# A minibinder against holo-[acyl-carrier-protein] synthase

The starting design is a 77-residue minibinder that lays two helices, a loop and a short strand against the strands of its target, holo-[acyl-carrier-protein] synthase from Gammaproteobacteria.

Target sequence: MIAGIGTDIASIARFKKILERRSDTFARRILTDSELSIFQSHPQQAAWLAKRFAAKEAASKALGTGIGKVSFQHLETFSDELGAPHMRFLGYALELQTERGIKAIHLSLSDEIEHALAFVVLEC

Starting design: DEDDKDVPGDSDALKRIKRMLLELGKVIARRLGLDADPDSPPYKRFRRMWYRWLRKVMANLRAAGIKHIKPGVKVSN

Structure prediction before any mutation:
């Protein structure tokens, strides 16, 4: 049963411009420590960060909160052995997940040349 | 277009999600200024990417066995 749905699209060019000016500060605001360690050595930093930003925005929309009390740090992405992206909730997002009986977080990421796309489904 | 059609055997929930994603694709194409000429190379490239992504999303949800949408669920974009 679906308990929530969220989508987001992010401009990769916008992230390229931001990273040229304030790469460490901006990325640390969006990424957890685990994600940041991957980001710092990633060959396509802007696209990777844009995908994680879009994923976290989409998840916050699926929760119905947006980013605020649910922060970027509460919405951690990770990859499985096959490289497929997943998400886990932490902090206040985890509290909402428990309260609502959300048993699975389905994350889909895609990109084109210019944009990163995210789609999140919350299953209860 | 073949990707616009319902997949036989999909649940009502999956059919609703697919319709929503098809409409979202139209909204995004309009925001990017691509829909003025649907035969243009930029629009065709966007459509191909969008439908490839849509198929992947639907396959993942189908594999998860999702059949129902909880009453009162809204799509946020």
């Amino acid at each position: 049963m679906i308990a929530g749905i969220g989508t987001d699209i992010a401009s990769i060019a916008r992230f390229k411009k931001i990273l040229e000016r304030r790469s460490d500060t901006f990325a640390r605001r969006i990424l957890t420590d685990s994600e940041l360690s991957i980001f710092q050595s990633h060959p396509q930093q802007a696209a990777w960060l844009a995908k994680r930003f879009a994923a976290k925005e989409a998840a916050s929309k699926a929760l119905g909160t947006g980013i605020g009390k649910v922060s970027f740090q509460h919405l951690e992405t990770f990859s499985d052995e096959l490289g497929a992206p997943h998400m886990r909730f932490l902090g206040y997002a985890l509290e909402l997940q428990t309260e609502r009986g959300i048993k699975a977080i389905h994350l889909s990421l895609s990109d084109e040349i210019e944009h990163a796309l995210a789609f999140v489904v919350l299953e209860c | 277009d073949e990707d616009d059609k319902d997949v036989p055997g999909d649940s009502d929930a999956l059919k609703r999600i697919k319709r929503m994603l098809l409409e979202l694709g139209k909204v995004i194409a309009r925001r990017l200024g691509l829909d003025a000429d649907p035969d243009s190379p930029p629009y065709k490239r966007f459509r191909r990417m969008w439908y490839r992504w849509l198929r992947k999303v639907m396959a993942n949800l189908r594999a998860a066995g999702i059949k129902h949408i909880k009453p009162g669920v809204k799509v946020s974009n």

The binder's helices cover a largely hydrophobic surface that includes target Ile9, Leu117, Phe119 and Val121. Its loop and strand follow the target's N-terminal strand, making backbone hydrogen bonds to target Ile2 and Thr7.

Every structure and every gain, loss or neutral effect here is computed, not measured. Each mutant of the binder is compared with its parent, the best design so far.

## The loop and the helical face

Problem: Binder Lys70, in the loop, touches target Met1 and shares a backbone hydrogen bond with Ile2. What does Lys70→Met do?

Solution: It gives a predicted gain and is carried forward. Met70 keeps both interactions and adds packing against target Ile2, Ala3 and Cys124. In this parent, an uncharged side chain probably fits that nonpolar patch better.

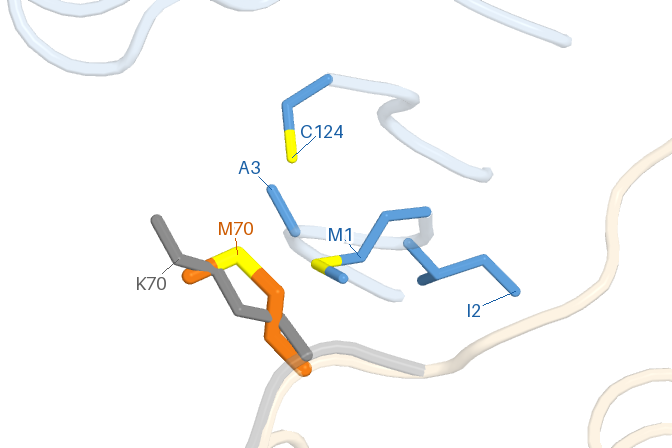
Lys70→Met, with the old side chain gray, the new one orange, and target Met1, Ile2, Ala3 and Cys124 blue. Here and below, any dashes link polar atoms that lie close in one sampled model; some don't hold up in repeat predictions, and the text doesn't count them.

Problem: Binder Ile28, in the first helix, rests on target Ile9, and binder Val57, in the second, on target Phe119. How do Ile28→Trp and Val57→Ile fare together?

Solution: The pair is computed to be favorable, and both mutations join the parent. Each residue keeps its partner, and binder Trp53 now reaches target Leu109. Larger hydrophobic side chains may fill the interface better, but neither can be credited alone.

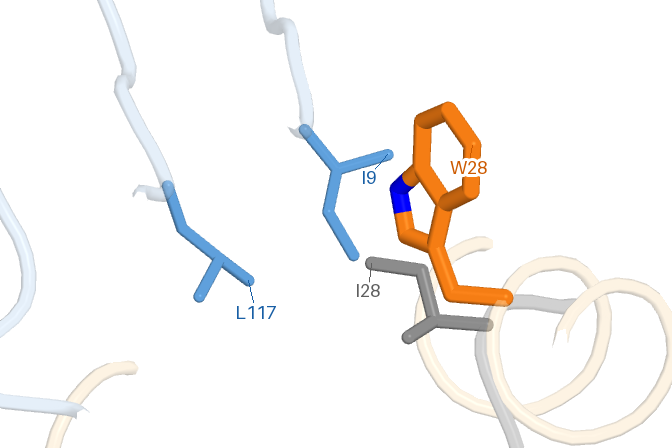
Ile28→Trp beside target Ile9 and Leu117.

Problem: Binder His68, in the loop, lies against target Met1 and bonds backbone to backbone with Ile2. What follows from His68→Ala?

Solution: The mutant is less likely to bind, by the model, and the parent stays. Ala68 keeps both interactions, so the contacts do not explain the loss.

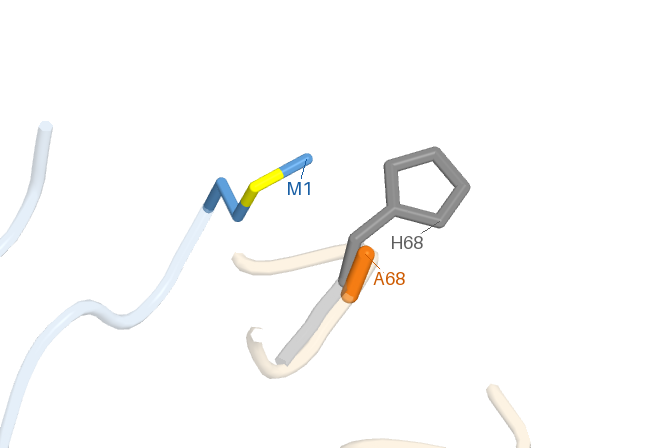
His68→Ala beside target Met1.

Problem: Binder Trp53, in the second helix, covers target Leu109, Ser110, Leu117, Ala118 and Phe119. What is the effect of Trp53→Asn?

Solution: The result is a large predicted gain, and this mutant becomes the parent. Asn53 hydrogen-bonds to the backbone of target Ser108, Leu109 and Ser110 and to both serine side chains, while still touching Leu117 and Phe119. The small amide probably satisfies polar groups that the indole only covered. Elsewhere, binder Trp28 gains a hydrogen bond to target Thr7, which binder Leu24 no longer touches.

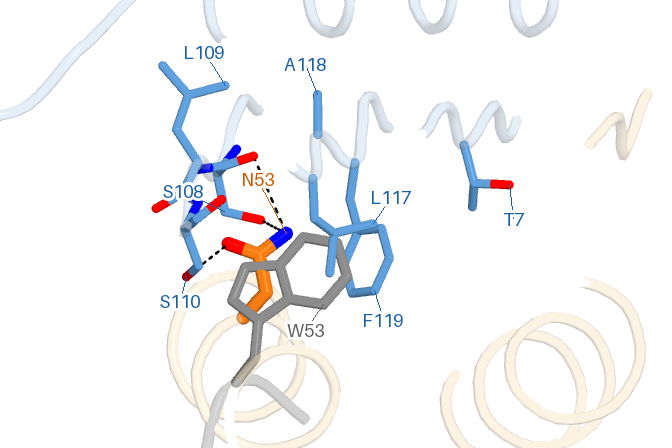
Trp53→Asn among target Ser108, Leu109, Ser110, Leu117 and Phe119.

Problem: Binder Met70 contacts target Met1, Ile2, Ala3 and Cys124. What does the reversal Met70→Lys do in this parent?

Solution: It is predicted to be neutral, and Met70 stays. Lys70 keeps the backbone bond to target Ile2 and touches Met1 and Ala3. Methionine's earlier advantage seems to depend on the rest of the interface.

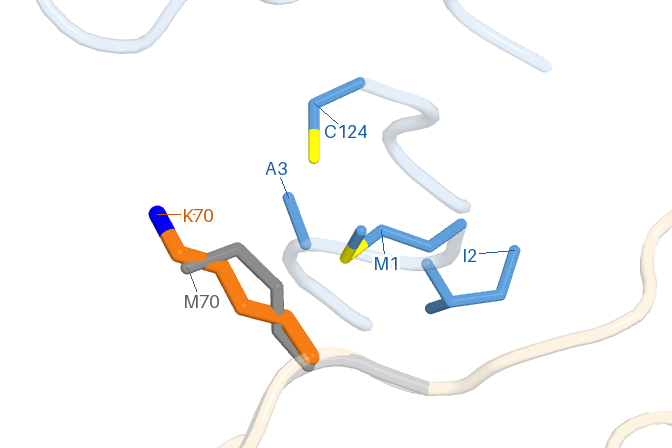
Met70→Lys near target Met1, Ile2, Ala3 and Cys124.

Problem: Binder His68 still leans on target Met1. How does His68→Ser compare?

Solution: The computed effect is neutral, leaving the parent unchanged. Ser68 loses the packing on target Met1 but keeps the backbone bond to Ile2, suggesting that this parent does not need the ring.

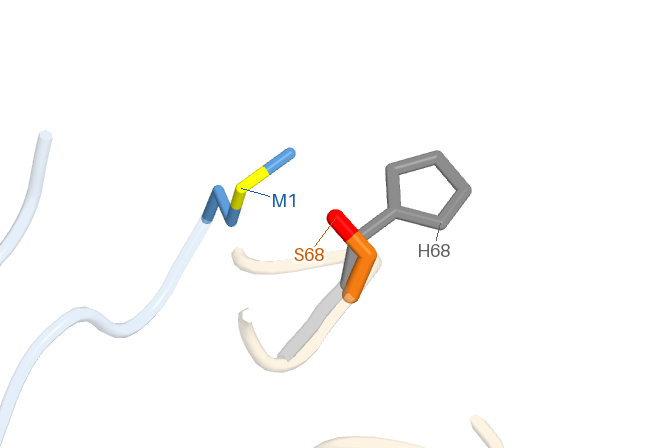
His68→Ser next to target Met1.

## The second helix and its surroundings

Problem: Binder Trp28 hydrogen-bonds to target Thr7 and touches Asp8 and Ile9, while binder Asn53 bonds to target Ser108 through Ser110. What happens with Trp28→Glu and Asn53→Trp?

Solution: The pair is computed to be strongly unfavorable and is dropped. Glu28 touches only target Ile9, Trp53 packs without hydrogen bonds, and binder Arg45 loses its salt bridge to target Glu112. The missing polar bonds probably matter, as may a charge beside an isoleucine, but the shares cannot be separated.

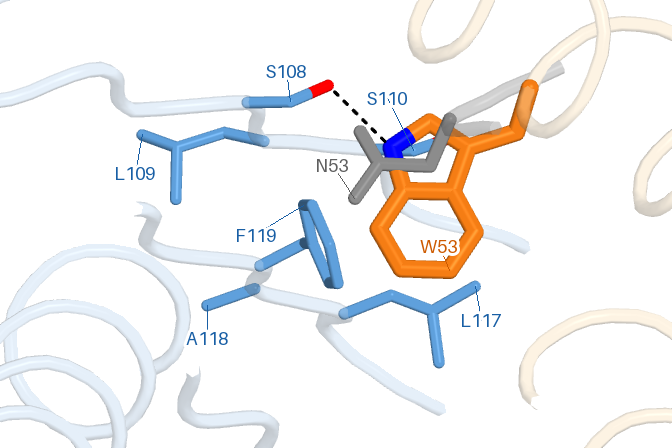
Asn53→Trp with target Ser108 to Ser110 and Leu117 to Phe119.

Problem: Beside binder Asn53 and its bonds to the target serines, binder Leu54 only grazes target Phe119. What do Asn53→Phe and Leu54→Ala do?

Solution: They bring a predicted loss, and neither is kept. Phe53 covers target Ser108 to Ser110 and Leu117 to Phe119 without hydrogen bonding, and Ala54 makes no lasting contact. The lost amide is a plausible cause, though this mutant does not isolate it.

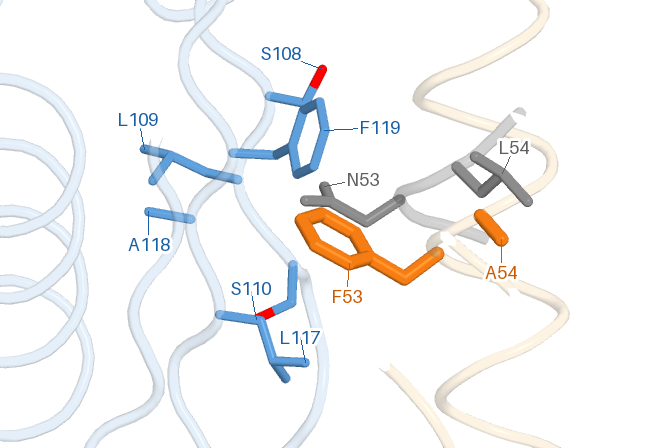
Asn53→Phe and Leu54→Ala facing target Ser108 to Ser110 and Leu117 to Phe119.

Problem: Binder Arg52, in the second helix, bonds to the backbone of target Asp111, and binder Val75, in the strand, touches target Ile5. How do Arg52→Val and Val75→Leu fare?

Solution: The mutant is about as likely to bind as the parent, by the model, and is set aside. Val52 only brushes target Ser110, and Leu75 has no stable partner. New contacts from binder Met20 and Val73 to target Ile5 may compensate.

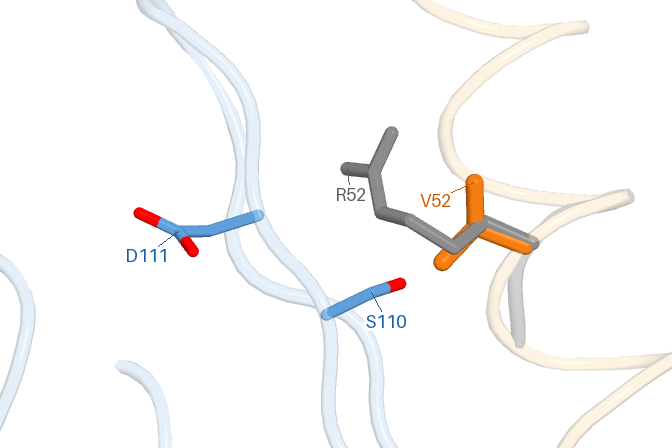
Arg52→Val near target Ser110 and Asp111.

Problem: Back in the loop, binder His68 sits on target Met1. What does the nonpolar substitution His68→Leu do?

Solution: It is predicted to be neutral, so histidine remains. Leu68 keeps the contact with target Met1 and the backbone bond to Ile2. Added hydrophobicity apparently offers little here.

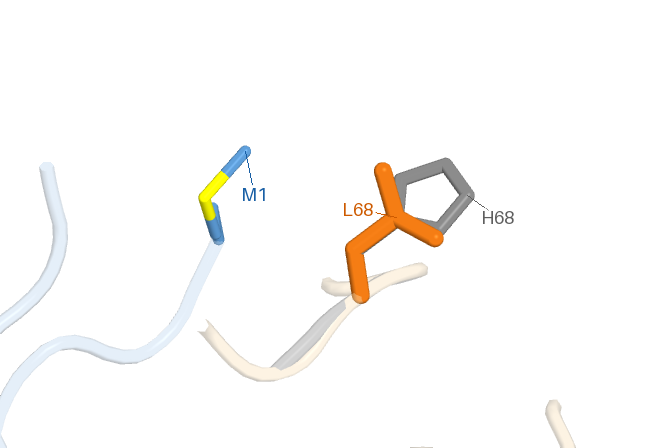
His68→Leu alongside target Met1.

Problem: Binder Asn53 bonds to the backbone of target Ser108, Leu109 and Ser110 and to both serine hydroxyls. What comes of Asn53→Gln, one methylene longer?

Solution: The mutation is predicted to be deleterious and is not kept. Gln53 still bonds to both hydroxyls, but to the target backbone only at Leu109, and binder Arg52 loses its bond to target Asp111. The extra length probably places the amide less well.

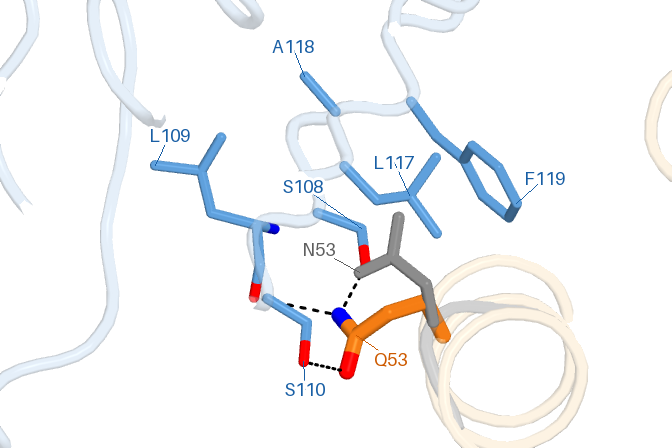
Asn53→Gln among target Ser108, Leu109, Ser110, Leu117 and Phe119.

## The short strand and the helix contacts

Problem: Binder Phe46, in the second helix, touches target Ile9. Binder Lys74, in the strand, pairs with the backbone of target Ile5, touches Gly64 and lies near the like-charged Arg100. What do Phe46→Tyr and Lys74→Leu do?

Solution: Together they are computed to be neutral, and the parent stands. Tyr46 still touches target Ile9, and Leu74 keeps only the backbone bond. Any relief of charge repulsion may be offset by the lost contact with target Gly64.

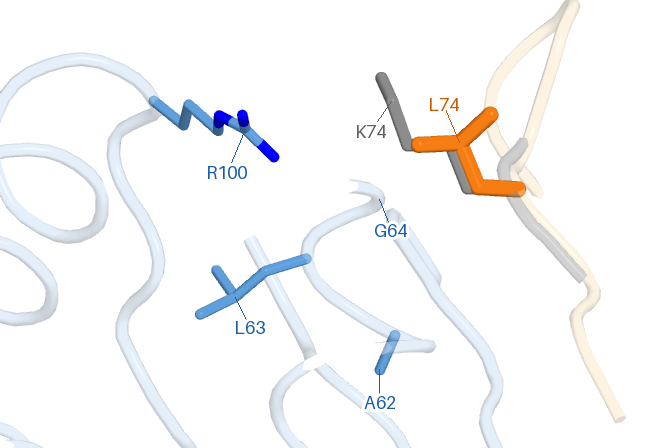
Lys74→Leu near target Ala62, Leu63, Gly64 and Arg100.

Problem: Binder Trp28 bonds to target Thr7 and touches Asp8 and Ile9, while binder Asn60, in the second helix, skims target His106 and Leu107. How do Trp28→Phe and Asn60→Gln compare?

Solution: Neither a gain nor a loss is predicted, and neither mutation is kept. Phe28 retains only target Ile9, while Gln60 bonds to the backbone of target Leu107. One hydrogen bond may make up for the other, or both may matter little.

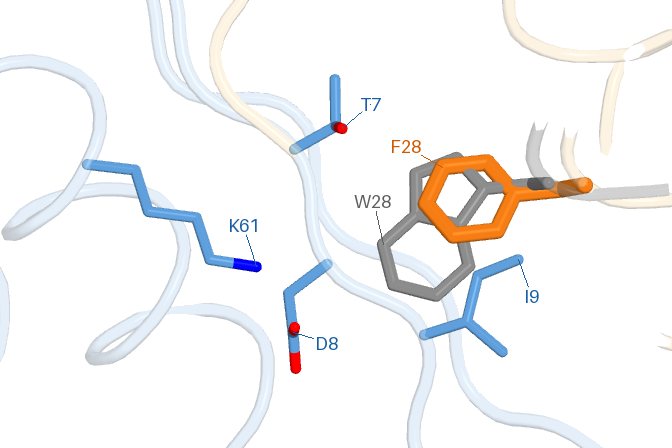
Trp28→Phe with target Thr7, Asp8, Ile9 and Lys61.

Problem: Binder Ile57 contacts target His106, Leu107, Ser108, Phe119 and Val121. What is the effect of Ile57→Ala?

Solution: The model finds binding about equally likely, and Ile57 stays. Ala57 touches only target Phe119, so the wider packing seems to add little in this parent.

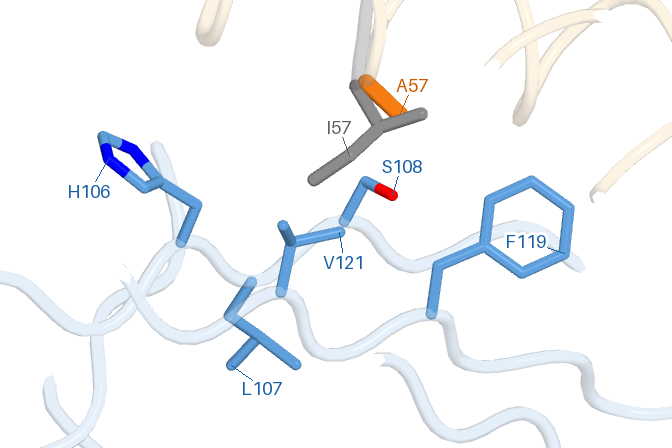
Ile57→Ala facing target His106, Leu107, Ser108, Phe119 and Val121.

Problem: Binder Asn53 bonds along target Ser108 to Ser110. What does Asn53→Phe do alone?

Solution: It is computed to be unfavorable, and asparagine remains. Phe53 touches the same target residues plus Ala118, but its ring cannot replace the hydrogen bonds. Binder Trp28 also loses its bond to target Thr7. Broad packing appears to be a poor substitute for polar pairing here.

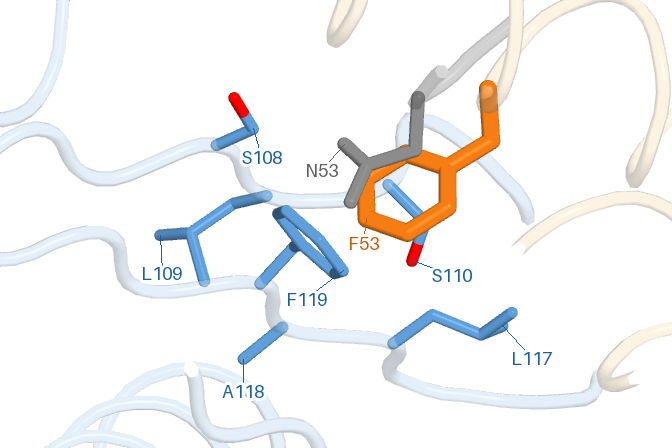
Asn53→Phe against target Ser108 to Ser110 and Leu117 to Phe119.

Problem: Binder Leu54 makes only glancing contact with target Phe119. What does Leu54→Ala do alone?

Solution: Its predicted effect is neutral, and the parent is retained. Ala54 makes similarly faint contact. The two single mutants point to Asn53→Phe as the source of the loss when they are combined.

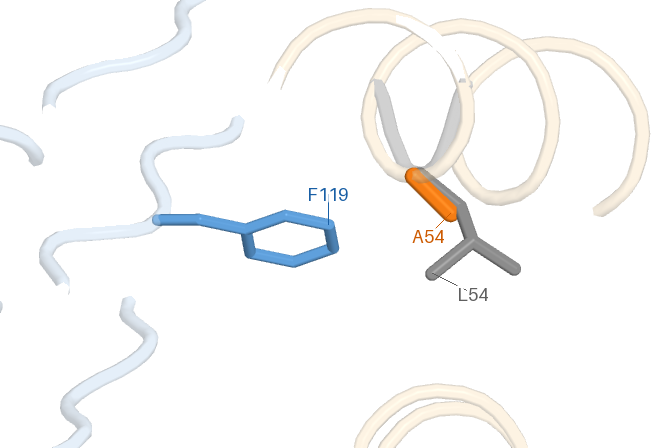
Leu54→Ala near target Phe119.

Problem: Binder Leu61, in the second helix, rests on target His106 and Val121. Binder Ser76, in the strand, makes backbone bonds to target Ile5 and Thr7 and touches Lys61. What follows from Leu61→Tyr and Ser76→Trp?

Solution: A large predicted loss rules the pair out. The model cannot place this mutant reliably on the target, so its contacts are unknown. One or both bulky rings may crowd the interface, but that is conjecture.

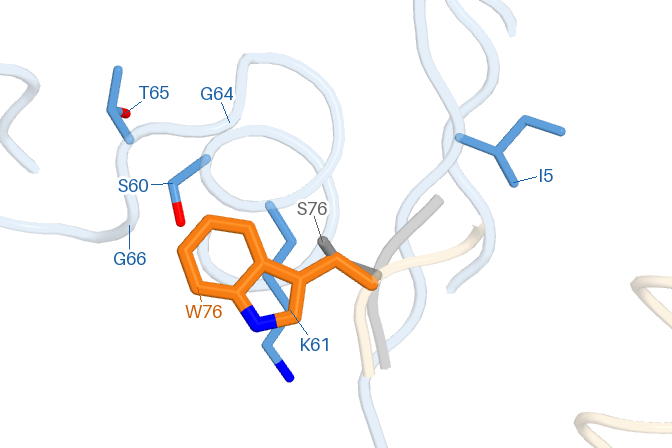
Ser76→Trp with target Ile5, Ser60, Lys61 and Gly64 to Gly66.

Problem: Binder Trp28 hydrogen-bonds to target Thr7 and lies over Asp8 and Ile9. How does Trp28→Tyr fare?

Solution: The exchange is computed to be neutral, and tryptophan stays. Tyr28 keeps the bond to target Thr7 and the packing on Ile9, so another aromatic ring seems able to do the same job.

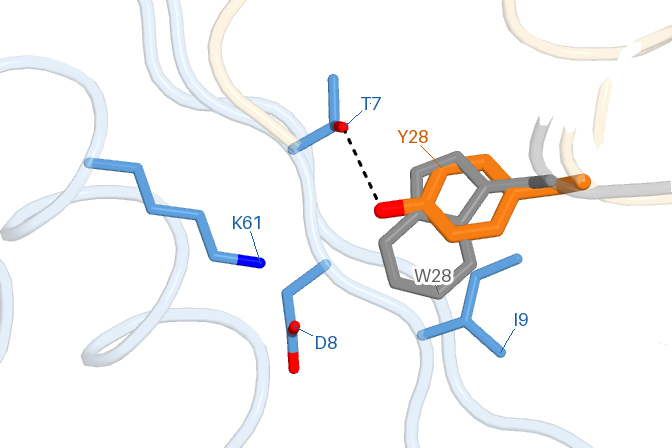
Trp28→Tyr beside target Thr7, Asp8, Ile9 and Lys61.

## The whole interface

The best design carries Ile28→Trp, Trp53→Asn, Val57→Ile and Lys70→Met. It shows a large predicted gain over the start, and its interface is modelled with confidence.

Final design: DEDDKDVPGDSDALKRIKRMLLELGKVWARRLGLDADPDSPPYKRFRRMWYRNLRKIMANLRAAGIKHIMPGVKVSN

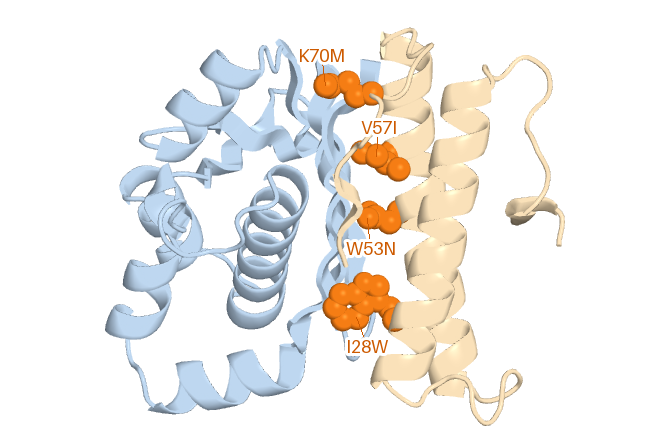
The final complex, with the target pale blue, the binder pale orange and the side chains that differ from the start as orange spheres.

Above all, the predictions favor asparagine at binder position 53, where a short amide can bond to the backbone and hydroxyls of target Ser108 to Ser110. Tryptophan, phenylalanine and even glutamine fare worse there.

Around it, the favored design keeps hydrophobic side chains over target Ile9, Leu117, Phe119 and Val121. An aromatic ring suits binder position 28, whereas glutamate there is part of a strongly unfavorable pair. Binder positions 54 and 57 each tolerate alanine.

The binder's loop and strand hold target Ile2, Ile5 and Thr7 through backbone bonds and allow some side-chain variety. Methionine at position 70 helps in the starting design but is dispensable later. Position 68 accepts serine or leucine, although alanine gives a loss in an earlier parent. The predictions favor keeping binder Leu61 and Ser76, and argue against placing bulky aromatics at both together.